# Mutating a minibinder against a YhbY-family protein

The target was a putative RNA-binding protein of the YhbY family from Rhodocyclaceae. The site was a largely acidic helical surface and its neighbouring loops.

Target sequence: MLDITSEQRRALRARAHGLNPVVSIAQNGLSESVMREIARSLDSHELIKIRVYNDLREEREAYLKAICDQLDAAPVQHIGKLLVVWRPATEETAPTKARPAARRARAEPRRSKRSFQN

Starting minibinder, 94 residues: SRRRLIRELERLLEEARRFRRSGSSPEDGRRILEALRRAAEKLKDEEARRIAERFFRELEDIERRYGGGSRVFYAIAIVLIRFLLRKLREESSQ

Co-folded model of the target and the binder:
Amino acid sequence: MLDITSEQRRALRARAHGLNPVVSIAQNGLSESVMREIARSLDSHELIKIRVYNDLREEREAYLKAICDQLDAAPVQHIGKLLVVWRPATEETAPTKARPAARRARAEPRRSKRSFQN
Amino acid sequence: SRRRLIRELERLLEEARRFRRSGSSPEDGRRILEALRRAAEKLKDEEARRIAERFFRELEDIERRYGGGSRVFYAIAIVLIRFLLRKLREESSQ
């Protein structure tokens, strides 16, 4: 399970407010195919909302924990029958370094900033 | 054997599905947990074994919080059984 601060959690809740659910957990429960779908959605969106049709809140809460434990994600919110989870794909240097840095994020060239000559 | 273990897990899955709907006894819960531990020990995948251990800790915590044999216990046990079945089948098929 990924740990996040209260401040991070609050910011993620705000970001999640307008999201539509991208994955559903039906009465058959948290299947392996559903778990894989959640993992793919986290890889694509980092922050996702999951709709859960199960009636028991305790069961939904346990699903939230199981998802985060198995996928090393952070639990952000459980409201009604919705779960919000977060996992950064490559969180540190997001923009250029996001691995696709292969697009030659010519970051080095820009290193010459100081232009201060010896 | 591994095939026999897979069939045992399939039977436990059906049983856990029934218990999720109605609950059961703490003895039933412990029996299922012990069988799942034996299955997890047969996994060759070390990461899969670490994941299973997280589930075991969660199931023990659920047992403390909600009592043995609770519907919540079986909801999570089903997830673990499905995970173990997938891993054992993958290892068998290469």
């Amino acid at each position: 399970m990924l740990d996040i601060t209260s401040e991070q959690r609050r910011a993620l809740r705000a970001r999640a407010h307008g999201l539509n659910p991208v994955v559903s957990i039906a009465q058959n429960g948290l299947s392996e195919s559903v778990m894989r779908e959640i993992a793919r959605s986290l890889d694509s969106h980092e922050l996702i909302k999951i709709r859960v049709y199960n009636d028991l809140r305790e069961e939904r809460e346990a699903y939230l924990k199981a998802i985060c434990d198995q996928l090393d994600a952070a639990p952000v919110q459980h409201i009604g029958k919705l779960l919000v989870v977060w996992r950064p794909a490559t969180e540190e240097t997001a923009p250029t370094k996001a691995r696709p840095a292969a697009r030659r994020a010519r970051a080095e060239p820009r290193r010459s900033k100081r232009s201060f000559q010896n | 054997s591994r095939r026999r273990l897979i069939r045992e897990l399939e039977r436990l899955l059906e049983e856990a599905r029934r218990f999720r709907r109605s609950g059961s006894s703490p003895e039933d819960g412990r029996r299922i947990l012990e069988a799942l531990r034996r299955a997890a020990e047969k996994l060759k995948d070390e990461e899969a074994r670490r994941i299973a251990e997280r589930f075991f800790r969660e199931l023990e915590d659920i047992e403390r919080r909600y009592g043995g044999g609770s519907r919540v216990f079986y909801a999570i046990a089903i997830v673990l059984i499905r995970f173990l079945l997938r891993k054992l089948r993958e290892e068998s098929s290469q």

All structures and binding outcomes here were computed, and none was measured experimentally.

At the start, binder helix 4 laid V72, A75, I76 and V79 across target E58, E59, A62, Y63 and L30. Further along, R82 hydrogen-bonded to the target's N28 backbone, while F83 and R86 met target E32. Binder helix 3 reached target E58, D69, Q70 and D72, and helix 1 contributed R20. Each variant was made from the current lead, initially this design.

## F55N and R71L

In the model, F55N with R71L appeared to leave the binder worse at binding. F55 in helix 3 had rested on target Q70, while R71 in helix 4 only grazed target L56. The variant could not be placed reliably. Losing the aromatic packing was a plausible cause, but the two effects were not separated.

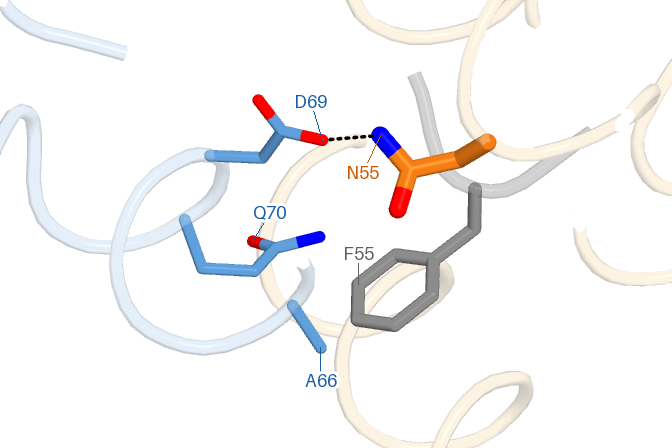
F55N near target A66, D69 and Q70, with the old side chain gray, the new one orange and target residues blue. Only one of the repeated predictions is pictured each time, with dashes for its possible hydrogen bonds; only those that persist from model to model count as bonds in the text.

## R20M

R20M brought predicted binding down against the current lead. The arginine had hydrogen-bonded to the target's Q27 backbone and formed a salt bridge with target E59. Methionine could do neither, which probably explained why no dependable complex emerged.

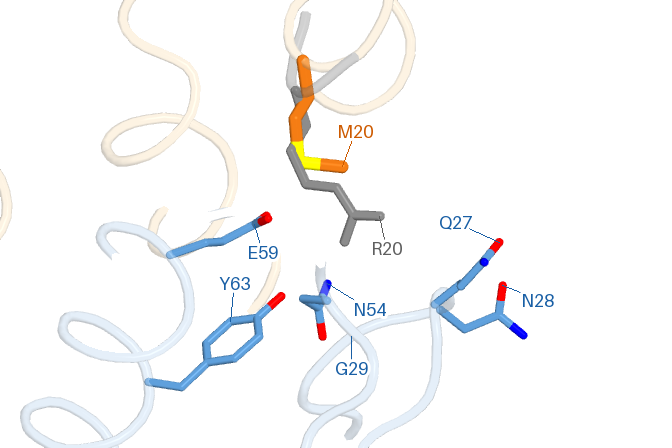
R20M laid onto the earlier pose, with target Q27, N28, G29, N54, E59 and Y63.

## I51T and R86S

Relative to the current lead, I51T with R86S was predicted to bind far better, and both were carried forward. In helix 3, I51 had just brushed target Q70, whereas T51 made a backbone hydrogen bond to it. In helix 4, R86 had paired with target E32 but sat near the positive target R36. S86 hydrogen-bonded to E32 instead, and binder K87 took over the salt bridge. Binder R54 also left target D69 and D72 to hydrogen-bond with Q70. Relief of charge repulsion may have helped, though neither mutation could be credited alone.

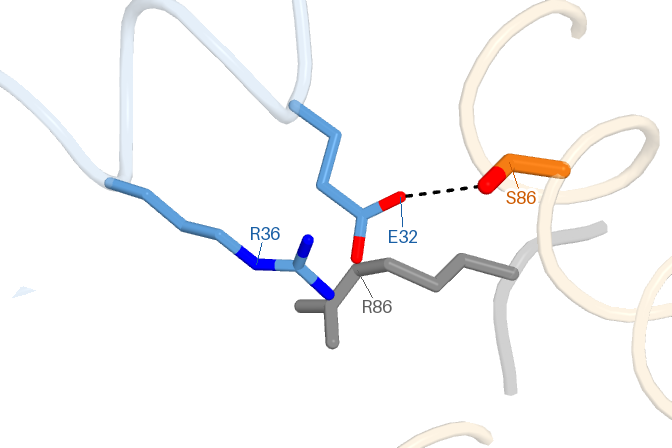
R86S with target E32 and R36.

## R54M and R82L

The R54M and R82L variant was expected to be far less able to bind. R54 had packed against and hydrogen-bonded to target Q70. R82 had bonded to the backbone of target N28 and L30 while leaning on S31. Both hydrophobic replacements lacked side-chain donors, a likely reason the binder found no convincing position.

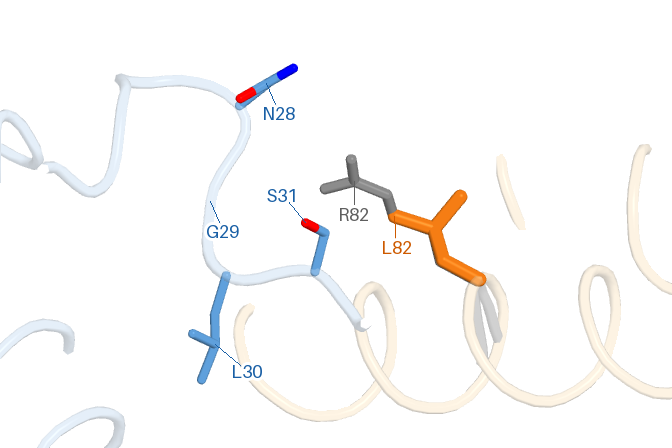
R82L superposed on the earlier pose, with target N28, G29, L30 and S31.

## R82N

Between R82N and the current lead, the predicted advantage went to the lead. Asparagine held no lasting target contact, and binder T51 lost its bond to target Q70. Although polar, asparagine was probably too short to reach the loop backbone that arginine had engaged.

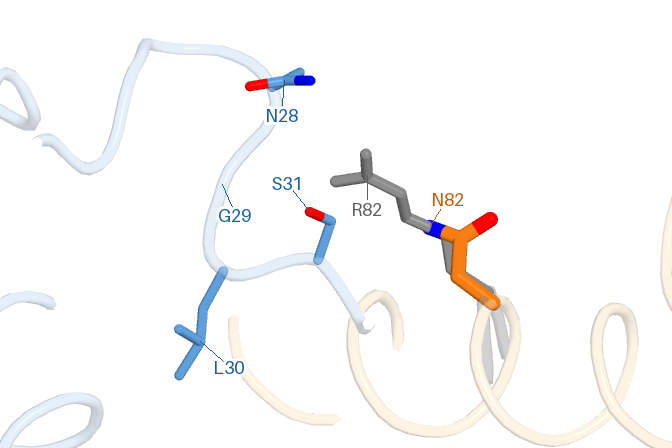
R82N with target N28, G29, L30 and S31.

## E58Y

As modelled, E58Y appeared to make binding far worse. Binder E58, in helix 3, had lain against target A66 and D69, close to the latter's negative charge. Tyrosine removed that like-charge pairing, yet the complex became uncertain, perhaps because the ring was too bulky.

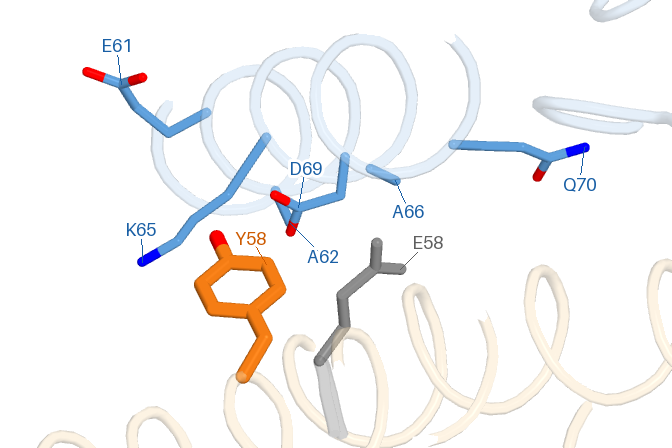
Binder E58Y with target E61, A62, K65, A66, D69 and Q70.

## R54S and F55S

R54S with F55S sent computed binding sharply down. Both helix 3 residues had packed against target Q70, with R54 adding a hydrogen bond. The variant had no trustworthy placement, suggesting that two small serines could not cover the same surface.

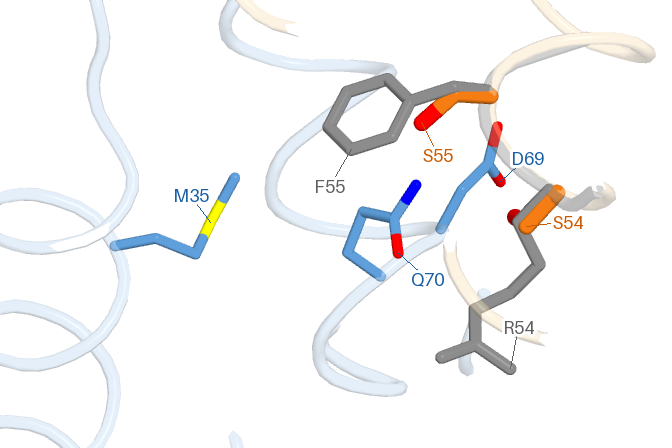
R54S and F55S laid onto the earlier pose, with target M35, D69 and Q70.

## T51Q and R82V

Compared with the current lead, T51Q with R82V was predicted to bind far worse. Q51 only skimmed target Q70 where T51 had hydrogen-bonded, and V82 lost hold of the target loop. Binder F83 came off target E32, and binder R54 shifted its bonding to the backbone of target D69 and Q70. The loop loss echoed R82N, although T51Q may have contributed.

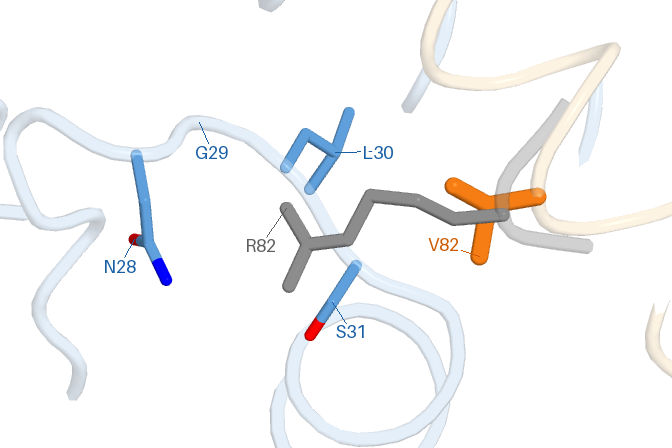
R82V with target N28, G29, L30 and S31.

## V72I and V79P

The V72I and V79P variant was expected to leave the binder much less able to bind. These helix 4 valines had sat on target E58 and L30, respectively, and afterwards the docking was unresolved. Proline, which interrupts helical hydrogen bonding, was the likelier culprit, but it was not tested alone.

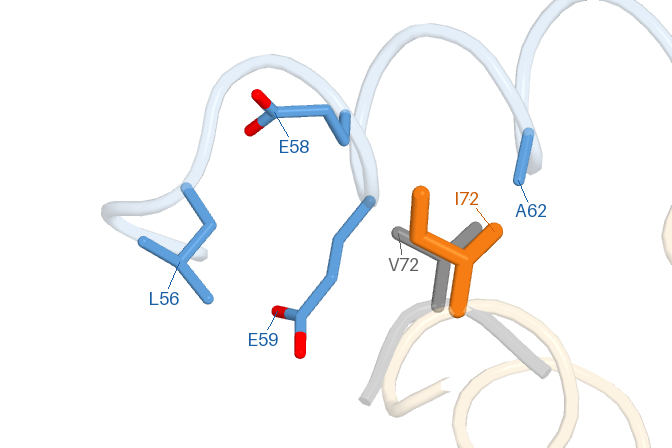
V72I with target L56, E58, E59 and A62.

## R20F and R82F

Against R20F with R82F, the current lead held a large predicted advantage. The arginines had supplied the salt bridge to target E59 and bonds to the backbone of target Q27, N28 and L30. Phenylalanine could replace none of these, consistent with the lack of a reliable complex.

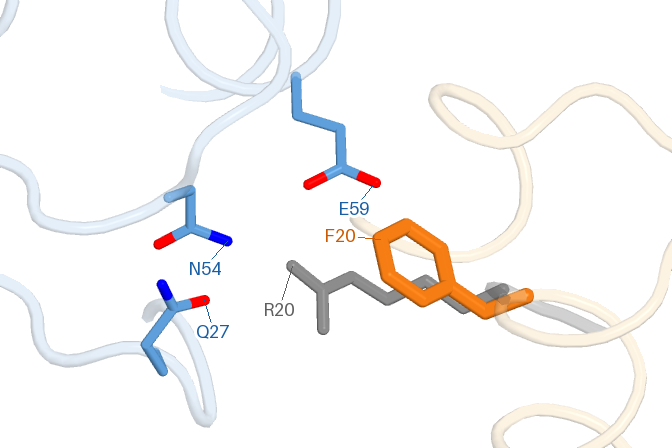
R20F superposed on the earlier pose, with target Q27, N54 and E59.

## V72Y

In the model, V72Y appeared to leave the binder far worse at binding. Valine had fitted against target E58, whereas the tyrosine variant could not be positioned with confidence. This part of helix 4 may have lain too close to the target to accept a large ring.

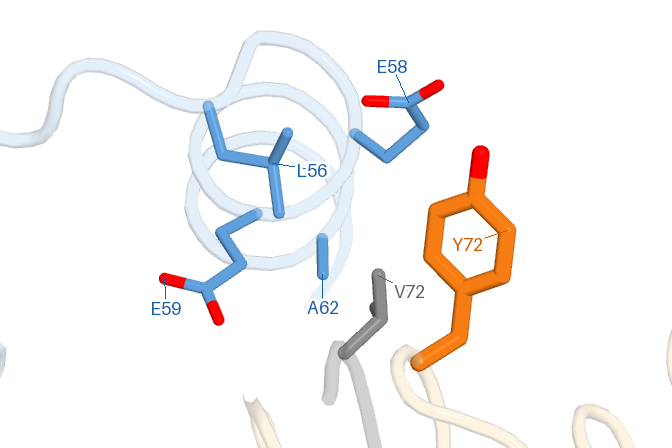
V72Y with target L56, E58, E59 and A62.

## Y66M

Y66M lowered predicted binding relative to the current lead. The helix 3 tyrosine had packed against target E58, which methionine scarcely reached. Binder R20 lost its bond to target Q27, binder T51 lost its bond to target Q70, and binder R54 switched to Q70's backbone. The ring may therefore have helped seat the whole binder.

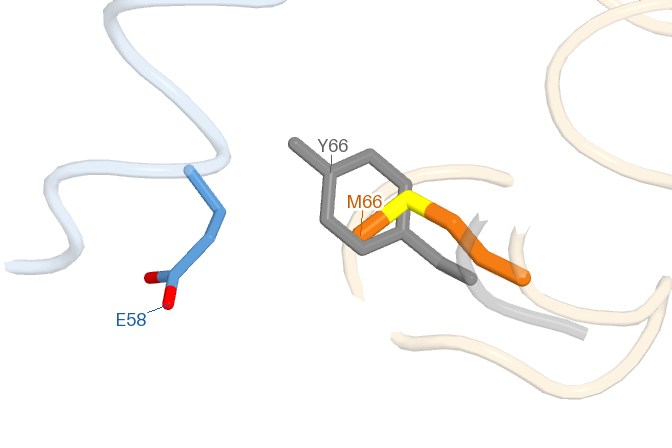
Y66M with target E58.

## E58L

Relative to the current lead, E58L was predicted to bind better, and it was carried forward with I51T and R86S. Binder glutamate had touched target A66 and the like-charged D69, while leucine settled against target K65 and A66. Binder V72 gained packing on target E59, although binder R20 lost its bond to target Q27 and binder R82 its packing on target S31. Given E58Y, removing the charge seemed insufficient by itself. Leucine probably also had a suitable size and shape.

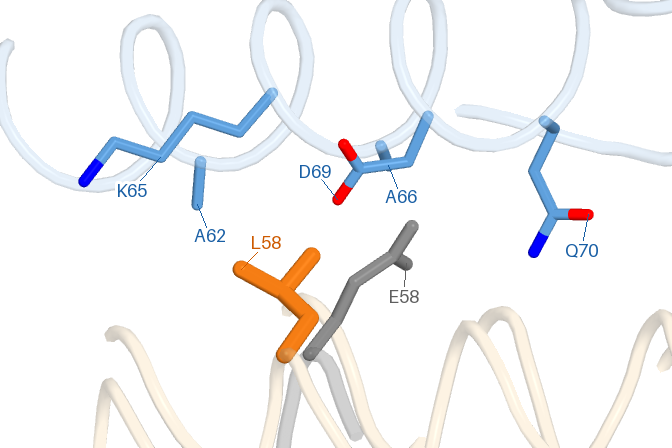
Binder E58L with target A62, K65, A66, D69 and Q70.

## E46P

The E46P variant was expected to be about as able to bind as the current lead, and was not retained. Neither residue at this helix 3 position made sustained target contact, so any distortion from proline apparently mattered little to the interface.

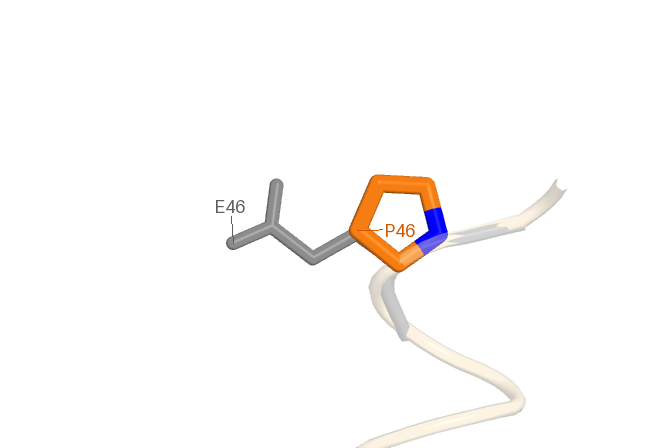
E46P, with no target residue close enough to draw.

## S24A and E46P

S24A with E46P against the current lead was roughly a predicted tie, leaving the lead unchanged. Binder loop position 24, like position 46, had no stable target partner before or after, which probably explained the indifference.

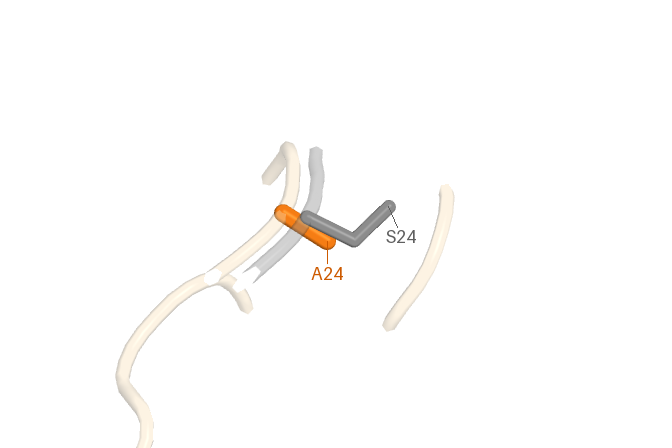
S24A, with no target residue near enough to show.

## I32V

As modelled, I32V appeared to leave binding no better or worse, and the lead stood. Neither isoleucine nor the smaller valine engaged the target consistently from this helix 2 position.

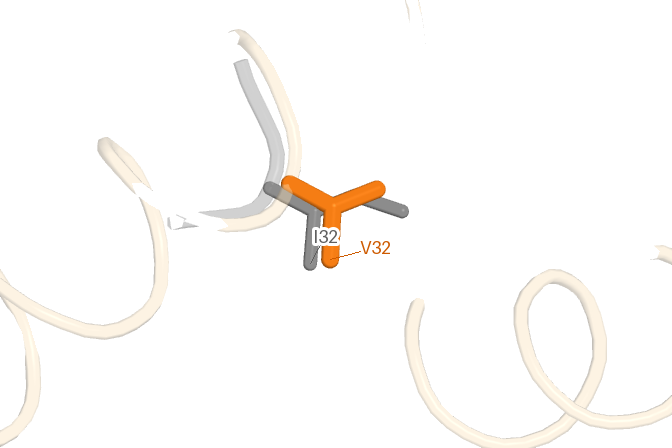
I32V, with no target residue within drawing range.

## F55L

F55L took computed binding down from the current lead. Phenylalanine had rested on target Q70, while leucine only brushed it and target A66. Binder R54 lost its packing and hydrogen bond with Q70, and binder T51 traded its bond for simple packing. The ring seemed to support this cluster in a way that a smaller hydrophobic group could not.

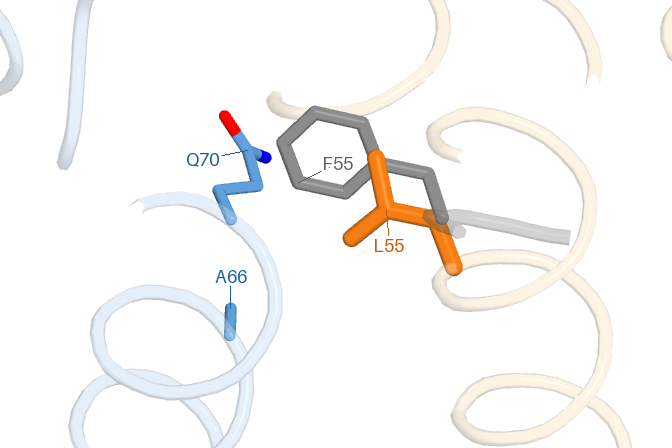
F55L with target A66 and Q70.

## R82W

Compared with the current lead, R82W was predicted to bind far worse. Arginine's bond to the target N28 backbone gave way to a glancing contact with target E32, and binder T51 again lost its bond to target Q70. The rigid indole presumably could not present a donor to the loop as flexible arginine had.

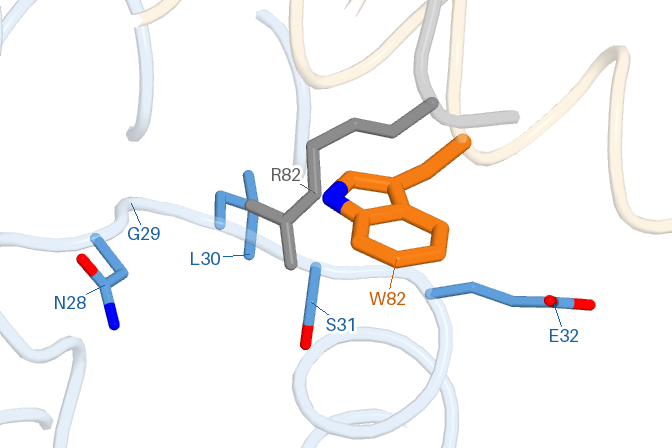
R82W with target N28, G29, L30, S31 and E32.

## L85I

The L85I variant was expected to leave the binder about equally able to bind, and was not kept. Although on helix 4, neither side chain had a persistent target contact, so there was probably little to gain or lose.

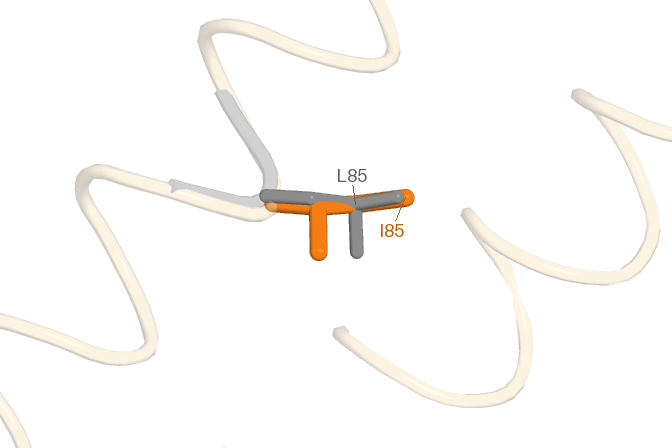
L85I, with no target residue close enough to show.

## The final design and what the target wanted

The best design carried I51T, E58L and R86S. It was predicted to bind far better than the start, with a confidently modelled interface.

Final sequence: SRRRLIRELERLLEEARRFRRSGSSPEDGRRILEALRRAAEKLKDEEARRTAERFFRLLEDIERRYGGGSRVFYAIAIVLIRFLLSKLREESSQ

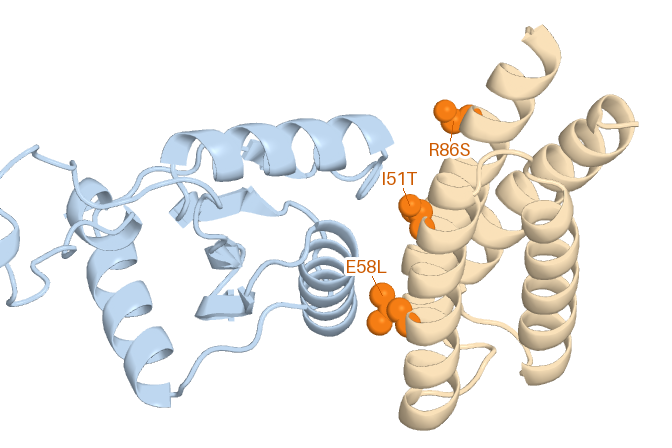
The final complex, with the target pale blue, the binder pale orange and the I51T, E58L and R86S side chains as orange spheres.

The predictions favored an intact binder helix 4, with compact nonpolar side chains at 72, 75, 76 and 79 against the target's helical face and L30. They also favored arginine at binder 20 for target E59 and at binder 82 for the target's N28 backbone. At target E32, the preferred binder arrangement combined F83 packing, a small polar S86 and a positive K87, though S86 was introduced only together with T51.

On binder helix 3, they favored T51, R54 and aromatic F55 around target Q70, aromatic Y66 against target E58, and a medium-sized hydrophobic L58 against target K65 and A66. They argued against replacing binder R20 or R82, putting tyrosine at 58 or 72, or removing the rings at 55 or 66. More tentatively, they disfavored proline at binder 79 and like charges beside target D69 or R36.